Interviewer: The target is the antitoxin HicB from Rothia.

Target sequence: MSIPREKLYTYRVEWSEEDQEFVGTVAEFPSLSCLADSSLDALSGIQQVVLQAIDILEEEGKPVPEP

Starting antibody Fv, numbered sequentially along each chain: VH: QVQLVQSGAEVKKPGASVKVSCKAFGYTFTSGYIHWVRQAPGQGLEWVGWIKPSSGYTKYAQKFQGRVTMTRDTSISTAYMELSRLRSDDTAVYYCARIEKGVAARALDVWGQGTMVTVSS VL: DIQMTQSPSSVSASVGDRVTIACRASQDINGYLNWYQQRPGKAPQLLIYAAMFLQSGVPSRFSGSGSGTDFTLTINSLQPEDFATYYCQQGYSSLFTFGGGTKLEIK

Modelled complex:
């Protein structure tokens, strides 16, 4: 059983004073982020954003970043 | 369906104020941000500011600081933008648009239909 | 404030043509670059987010690329419905700015 690809990326969650929310980011997709009112929701949210981005890249035949 | 529905067109005289409403449908109003963007006739898009509906926290473009006030009423899922001391160059279509939780790059993924505000003597 | 410069300001093209529109940021915006399409008399619609990802429902003839300060929107095989004005927007700062727009007209 392989680990889902999106779980292997490097995630960060931090408070944003400018956005007044937690911000989840991912090193391999530097332009992607997710805002949430808790750290846990920001982490799960950014993982879902990455999943959607991977699906789009694959449909277009574009390279997906390696973890 | 997720949508933002704005109040109707307004005609105002210089020096007056206008208050535009933006009602949210089909999503949790408090889970993101509402931005206001205006467009003068024949011109490009100009960012006015944002409000976070859950807290009421706001940020405004420097150009509008002191003249714009953004508010919301979470009980009816509605955001408002009030612009005071109107001038003829405030004539524009005013859009509300959202950033939802989980939207990347702070993209404005849903826009209202726009509200025309005409300022003339 | 982060300045966004679009070029060209207008372009004439025919159905079936390939068109490229440029957007330059005054500083590195880490790929926080979004593209919008605005048809005459309509509100803008999100087309591409985070420089390169198509919004749901956007045809694959649209593509975005770029990094750092330089970004492009490409439309392959223009269709009649693509004649519109296109805007870039940076979301890196919480104080958003838009490019000046590029009007795409039928030749």
């Amino acid at each position: 059983m392989s680990i889902p690809r999106e779980k292997l990326y490097t995630y960060r969650v931090e408070w944003s004073e400018e956005d007044q929310e937690f911000v989840g980011t991912v090193a391999e997709f530097p332009s992607l982020s997710c805002l949430a009112d808790s750290s846990l929701d920001a982490l799960s949210g950014i993982q879902q954003v990455v999943l959607q981005a991977i699906d789009i890249l694959e449909e277009e035949g574009k390279p997906v970043p390696e973890p | 369906q997720v949508q933002l529905v704005q109040s109707g067109a307004e005609v105002k005289k210089p020096g007056a104020s206008v208050k535009v409403s933006c009602k949210a449908f089909g999503y949790t109003f408090t889970s993101g941000y509402i931005h206001w963007v205006r467009q003068a006739p024949g011109q490009g898009l100009e960012w006015v500011g944002w409000i976070k509906p859950s807290s009421g926290y706001t940020k405004y473009a420097q150009k509008f600081q002191g003249r714009v006030t953004m508010t919301r009423d979470t009980s009816i899922s509605t955001a408002y933008m009030e612009l005071s001391r109107l001038r003829s160059d405030d004539t524009a279509v005013y859009y509300c648009a959202r950033i939802e939780k989980g939207v990347a790059a702070r993209a404005l993924d849903v826009w209202g239909q726009g509200t025309m505000v005409t300022v003339s003597s | 404030d982060i300045q966004m410069t679009q070029s060209p300001s207008s372009v004439s093209a025919s159905v079936g043509d390939r068109v490229t529109i440029a957007c330059r940021a005054s500083q590195d915006i880490n790929g926080y670059l979004n593209w919008y399409q605005q048809r005459p008399g309509k509100a803008p619609q999100l087309l591409i987010y985070a420089a390169m990802f198509l919004q749901s429902g956007v045809p694959s003839r649209f593509s975005g690329s770029g990094s750092g300060t330089d970004f492009t929107l490409t439309i392959n095989s223009l269709q009649p419905e693509d004649f519109a004005t296109y805007y870039c927007q940076q979301g890196y700062s919480s104080l958003f700015t838009f490019g000046g727009g590029t009007k795409l007209e039928i030749k």

Designer: All structures and outcomes here are a structural model's predictions, plausible but unverified by experiment.

Interviewer: What happens with H:K52E in heavy-chain CDR-H2 and L:L54F in light-chain CDR-L2?

Designer: The candidate is a poorer predicted binder than the starting design, which remains our reference. H:K52 forms a salt bridge with the target's E21, while L:L54 only grazes its I56 and E60. The mutant cannot be placed reliably. Repulsion between the new glutamate and E21 is a plausible cause, though the two mutations aren't separated.

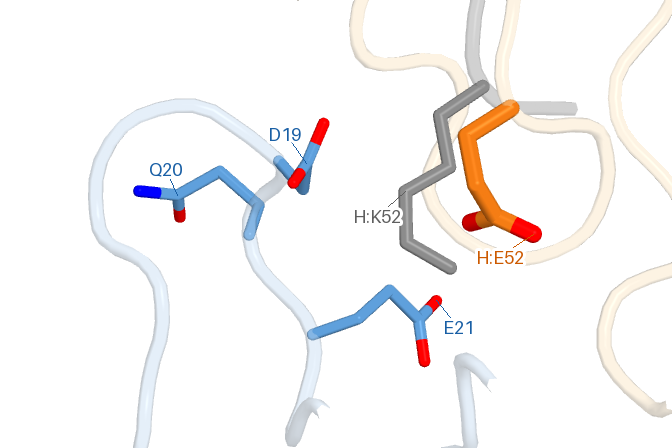
H:K52E beside target D19, Q20 and E21, with the old side chain gray, the new one orange and target residues blue. The close-ups each come from a single predicted structure, whose polar contacts are dashed; the text counts only contacts that most of the models share.

Interviewer: How about H:I99L in CDR-H3 with L:N30S in CDR-L1?

Designer: The pair is predicted to be neutral, so the reference stays. L:N30 rests against target P30 and hydrogen-bonds to its backbone, whereas the shorter serine hardly reaches it. H:I99 has no consistent target contact, and leucine merely brushes target L35. The bond to P30 seems dispensable here.

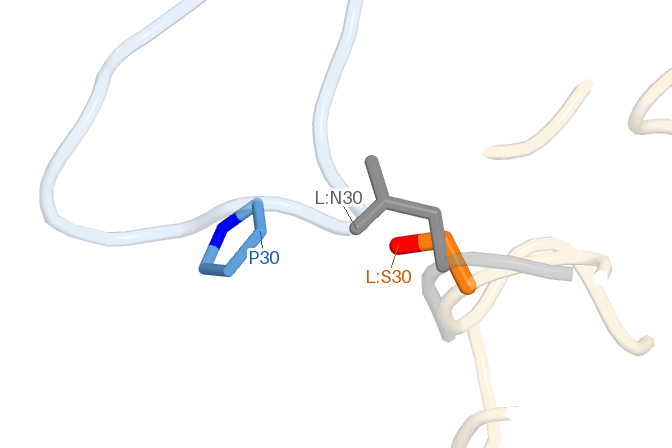
L:N30S beside target P30.

Interviewer: And H:I99L alone?

Designer: Predicted binding is about the same, and the mutation isn't kept. Neither of these similar hydrophobic side chains steadily touches the target. A hydrogen bond from the L:A50 backbone to target S31 disappears, at no apparent cost.

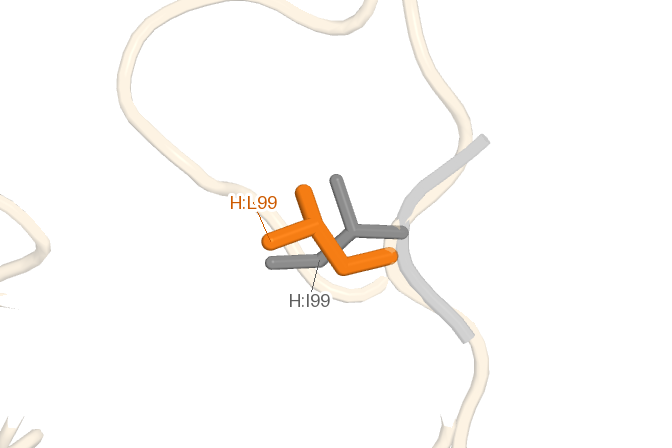
H:I99L, with no target residue close enough to draw.

Interviewer: What about L:N30M with L:S94Y in CDR-L3?

Designer: Together they are expected neither to help nor to hurt, leaving the reference unchanged. Methionine gives up the hydrogen bond to target P30. Tyrosine still lies against target E18 but lacks serine's hydrogen bond to it, and the L:A50 bond to target S31 goes too. The contacts don't show what offsets these losses.

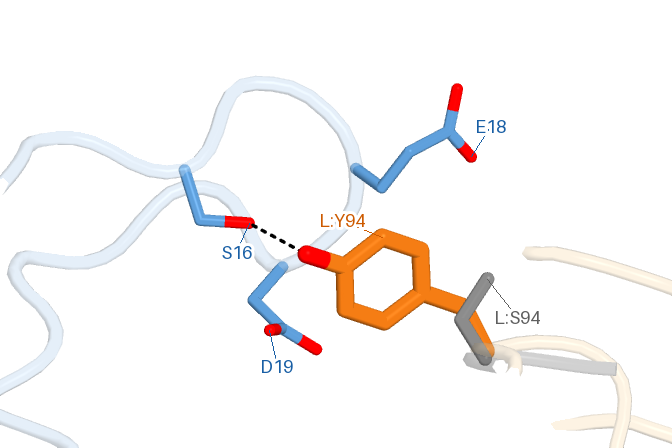
L:S94Y near target S16, E18 and D19.

Interviewer: What comes of L:Y32F in CDR-L1 and L:F53S in CDR-L2?

Designer: This candidate is predicted to bind more weakly and is dropped. In the reference, L:Y32 leans on target S31, and L:F53 covers a hydrophobic patch made of target L32 and the helix residues A53 and L57. The mutant's pose is uncertain. A small polar serine would probably leave that patch uncovered, although losing the tyrosine hydroxyl may also matter.

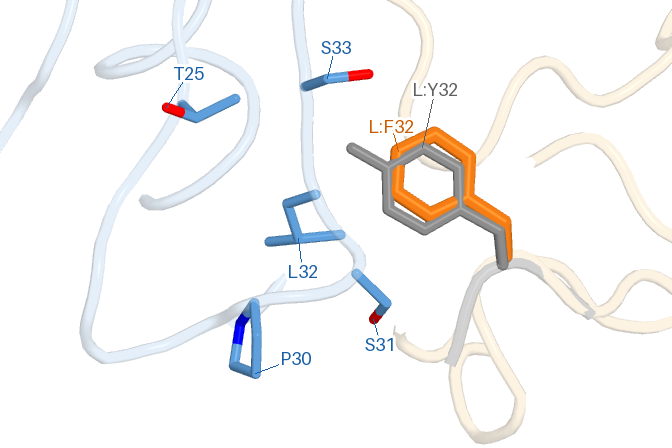
L:Y32F overlaid on the reference pose, with target T25, P30, S31, L32 and S33.

Interviewer: What does L:Y32K do?

Designer: It is predicted to be beneficial, and this candidate becomes the reference. Lysine preserves the packing against target S31 and adds a hydrogen bond to the backbone of target P30. Its flexible chain probably brings a donor to a carbonyl that the rigid tyrosine does not engage.

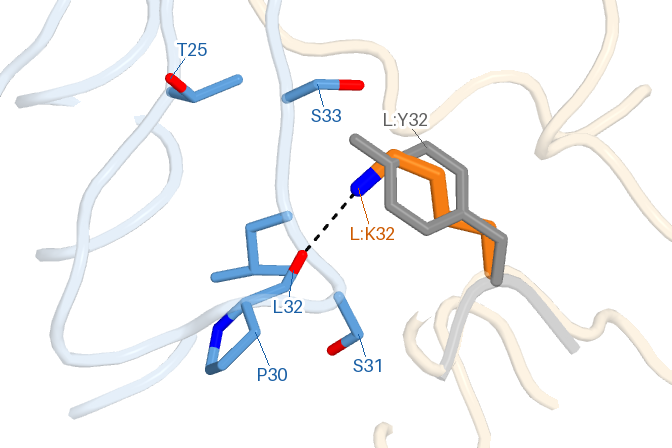
L:Y32K with target T25, P30, S31, L32 and S33.

Interviewer: How do H:V103T and H:R106L, both in CDR-H3, fare?

Designer: They give a better predicted binder, and both carry forward. H:R106 trades its salt bridge with target D19 for leucine packing against L35, on a target strand, and H:K101 now meets L35 as well. H:V103 skims target V49, while threonine also lightly touches S33 and C34. Covering the hydrophobic L35 may be worth more than the salt bridge, but neither mutation can be credited alone.

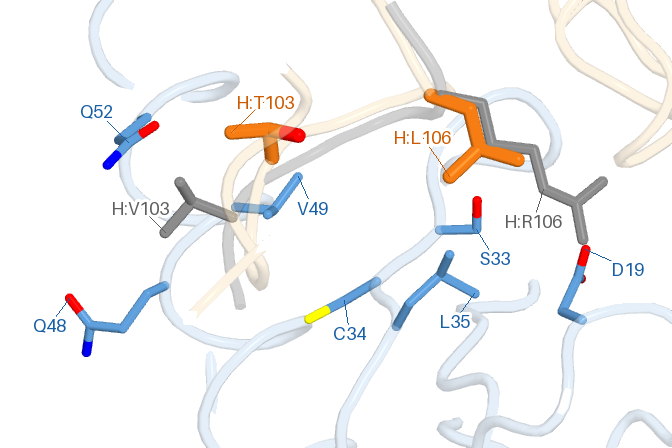
H:R106L and H:V103T with target D19, S33, C34, L35, Q48, V49 and Q52.

Interviewer: What about L:N30S paired with L:L95S in CDR-L3?

Designer: That combination is expected to hurt, so it isn't adopted. Before and after, the CDR-L1 position only grazes target P30 and S31, and the CDR-L3 position does the same to E18. H:K59 even gains a salt bridge with E18, so the contacts don't explain the result. The earlier neutral candidate containing L:N30S points tentatively to L:L95S.

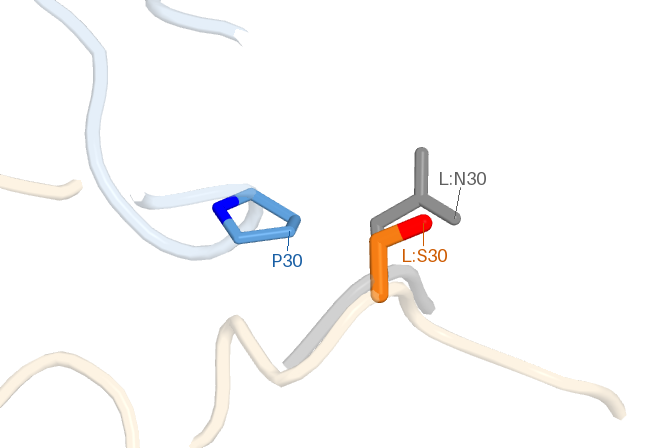
L:N30S next to target P30.

Interviewer: And H:G102M in CDR-H3?

Designer: It is predicted to be deleterious, and glycine stays. Glycine lightly touches target C34, L35, G45 and V49, while methionine presses against C34, G45 and Q48. H:K101 gains a backbone hydrogen bond with target L35 and H:A104 meets target L32, though L:S94 loses its packing on target E18. The contacts offer no clear explanation; perhaps the loop needs glycine's small size or backbone freedom.

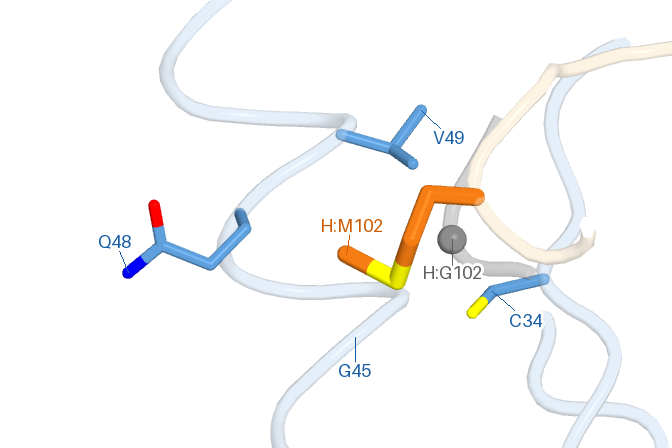
H:G102M among target C34, G45, Q48 and V49.

Interviewer: What follows from H:T103F with L:F53V?

Designer: The candidate is predicted to bind far more weakly, and the reference stands. H:T103 sits just within reach of target S33, C34 and V49, and L:F53 covers target L32, A53, I56 and L57. No dependable pose emerges for the mutant. Valine may be too short to span that patch, phenylalanine may crowd CDR-H3, or both.

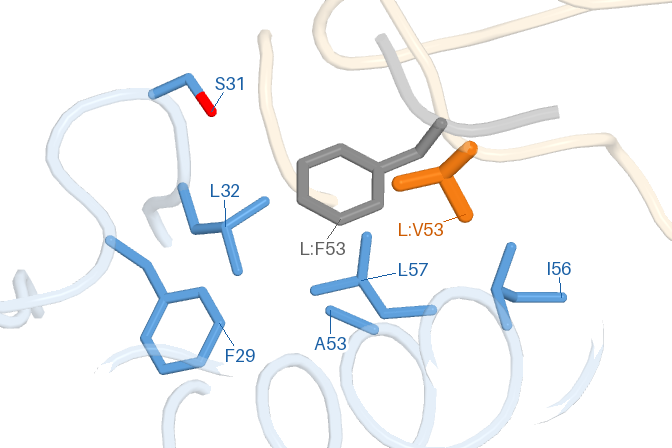
L:F53V with target F29, S31, L32, A53, I56 and L57.

Interviewer: How about H:K52R with L:F53Y?

Designer: Tighter binding is predicted, making this the new reference. Like lysine, arginine hydrogen-bonds to the backbone of target Q20, and both packs and forms a salt bridge with E21, but it lacks lysine's salt bridge to D37. Tyrosine covers the same hydrophobic residues as phenylalanine, consistent with that patch suiting an aromatic ring. The contacts don't reveal why the pair helps or which mutation is responsible.

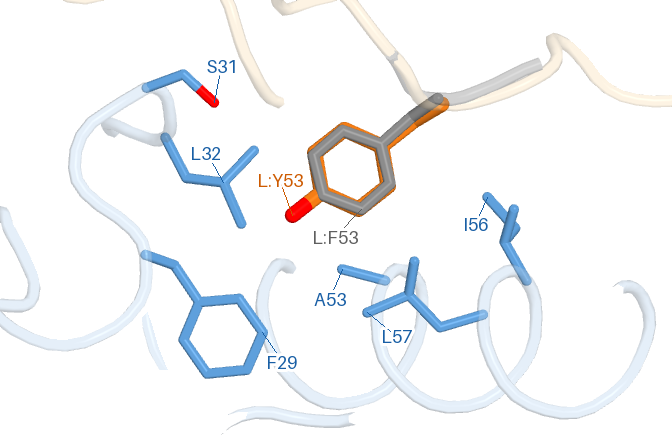
L:F53Y with target F29, S31, L32, A53, I56 and L57.

Interviewer: What do H:K101R in CDR-H3 and L:K32D do?

Designer: They make a poorer predicted binder, and neither is kept. Arginine retains lysine's salt bridges with target E21 and D37 and adds packing on L35 and A36, while L:S93 gains a hydrogen bond to target E18. But L:K32, which in this reference packs against target S31 and bonds to its backbone, becomes an aspartate that scarcely touches it. Aspartate is short and cannot donate to a carbonyl, which may outweigh the gains.

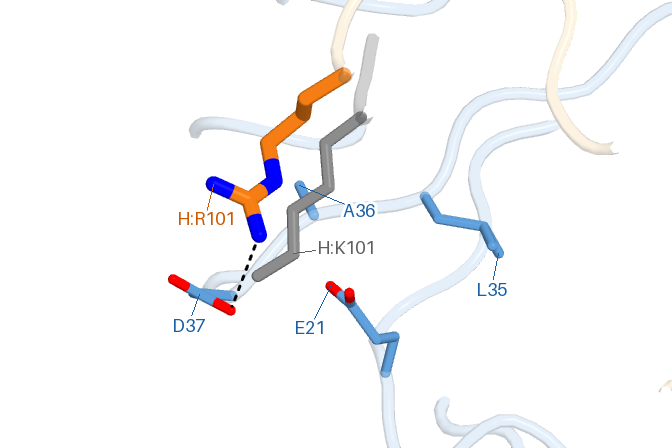
H:K101R near target E21, L35, A36 and D37.

Interviewer: And L:K32N with L:L54H?

Designer: These are expected to hurt greatly, so the reference holds. They replace the lysine bonded to the backbone of target S31 and a leucine resting on target E60. The mutant's placement is too uncertain to read contacts from. Asparagine may lack lysine's reach, but histidine could also be responsible.

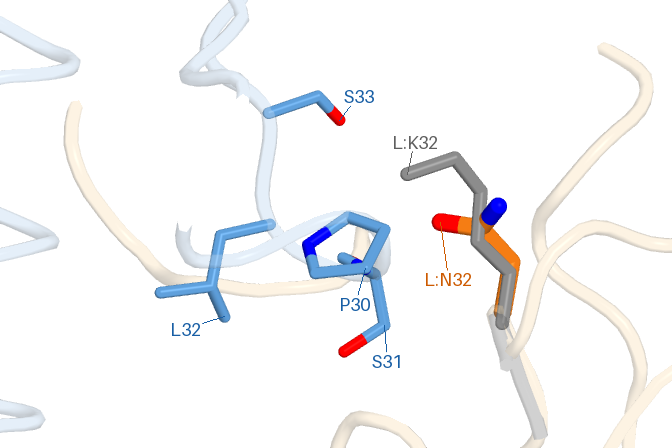
L:K32N with target P30, S31, L32 and S33.

Interviewer: What about H:R52N with L:N30S?

Designer: This candidate is predicted to bind more tightly and becomes the reference. Arginine's salt bridge to target E21 and bond to the Q20 backbone give way to asparagine hydrogen bonds with E21 and D37. Nearby, H:Y33 bonds to the backbone of target A36, H:W50 settles against E21, and H:S54 bonds to D37. L:N30S loses the bond to target P30, and L:K32 loses its bond to target S31. Since earlier candidates with L:N30S show no gain, I suspect the compact asparagine lets its neighbors fit closer, though it isn't tested alone.

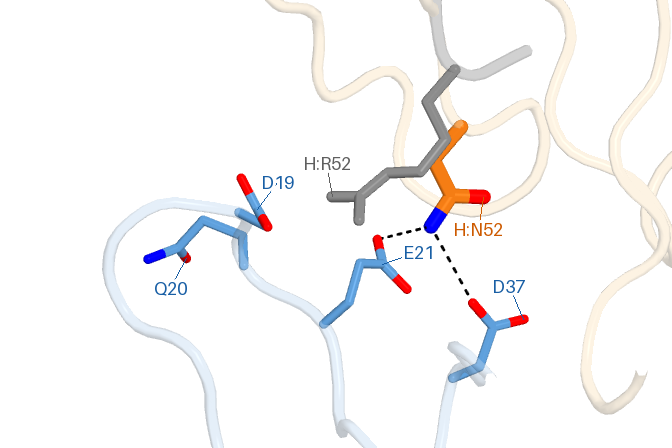
H:R52N with target D19, Q20, E21 and D37.

Interviewer: How do H:N52D and L:S94T fare?

Designer: They are predicted to be strongly deleterious and are discarded. Aspartate puts a negative charge beside target E21 and D37, where asparagine makes hydrogen bonds, and the new contacts of H:Y33, H:W50 and H:S54 vanish. Threonine keeps serine's hydrogen bond to target D19 and adds packing and a backbone bond, while H:K59 and L:S93 gain bonds to target E18. Charge repulsion is the likeliest cause, in line with the H:K52E candidate.

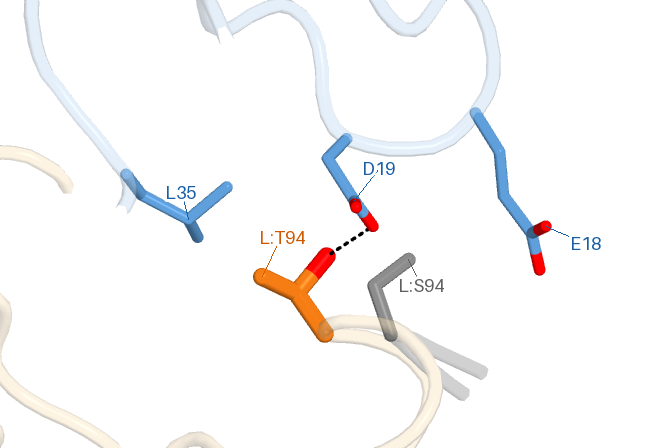
L:S94T near target E18, D19 and L35.

Interviewer: Which design is best overall?

Designer: The one carrying H:K52N, H:V103T, H:R106L, L:N30S, L:Y32K and L:F53Y. It is a far better predicted binder than the start, with a confidently modelled interface.

Its sequence: VH: QVQLVQSGAEVKKPGASVKVSCKAFGYTFTSGYIHWVRQAPGQGLEWVGWINPSSGYTKYAQKFQGRVTMTRDTSISTAYMELSRLRSDDTAVYYCARIEKGTAALALDVWGQGTMVTVSS VL: DIQMTQSPSSVSASVGDRVTIACRASQDISGKLNWYQQRPGKAPQLLIYAAMYLQSGVPSRFSGSGSGTDFTLTINSLQPEDFATYYCQQGYSSLFTFGGGTKLEIK

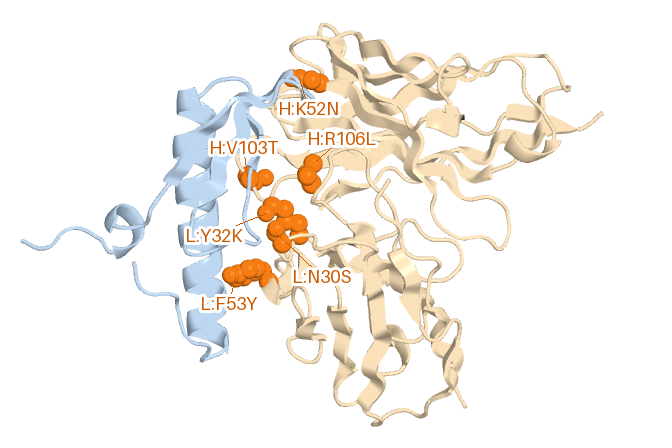
The whole final complex, with the target pale blue, the binder pale orange and side chains that differ from the start as orange spheres.

Interviewer: So what does this target want from a binder?

Designer: The predictions favor hydrogen-bond donors and positive charges around the target's acidic E18, D19, E21 and D37. H:Y33, H:N52, H:S54, H:Y57 and L:S94 supply hydrogen bonds, and H:K59 and H:K101 supply salt bridges. At H:52, a compact neutral amide appears to serve better than a long basic side chain.

Along the target's S33 to L35 stretch, H:G102 and H:A105 pair backbone to backbone, and glycine is preferred to methionine at H:102. H:T103 and H:L106 are favored as a pair. On the light chain, the predictions favor a long donor, lysine, at L:32 to reach the target backbone around P30 and S31, and an aromatic ring at L:53 over target L32, A53, I56 and L57.

They argue against acidic residues at H:52, short polar ones at L:32 and small ones at L:53, though each of those warnings rests on paired mutations. Extra contacts alone are no assurance of tighter predicted binding.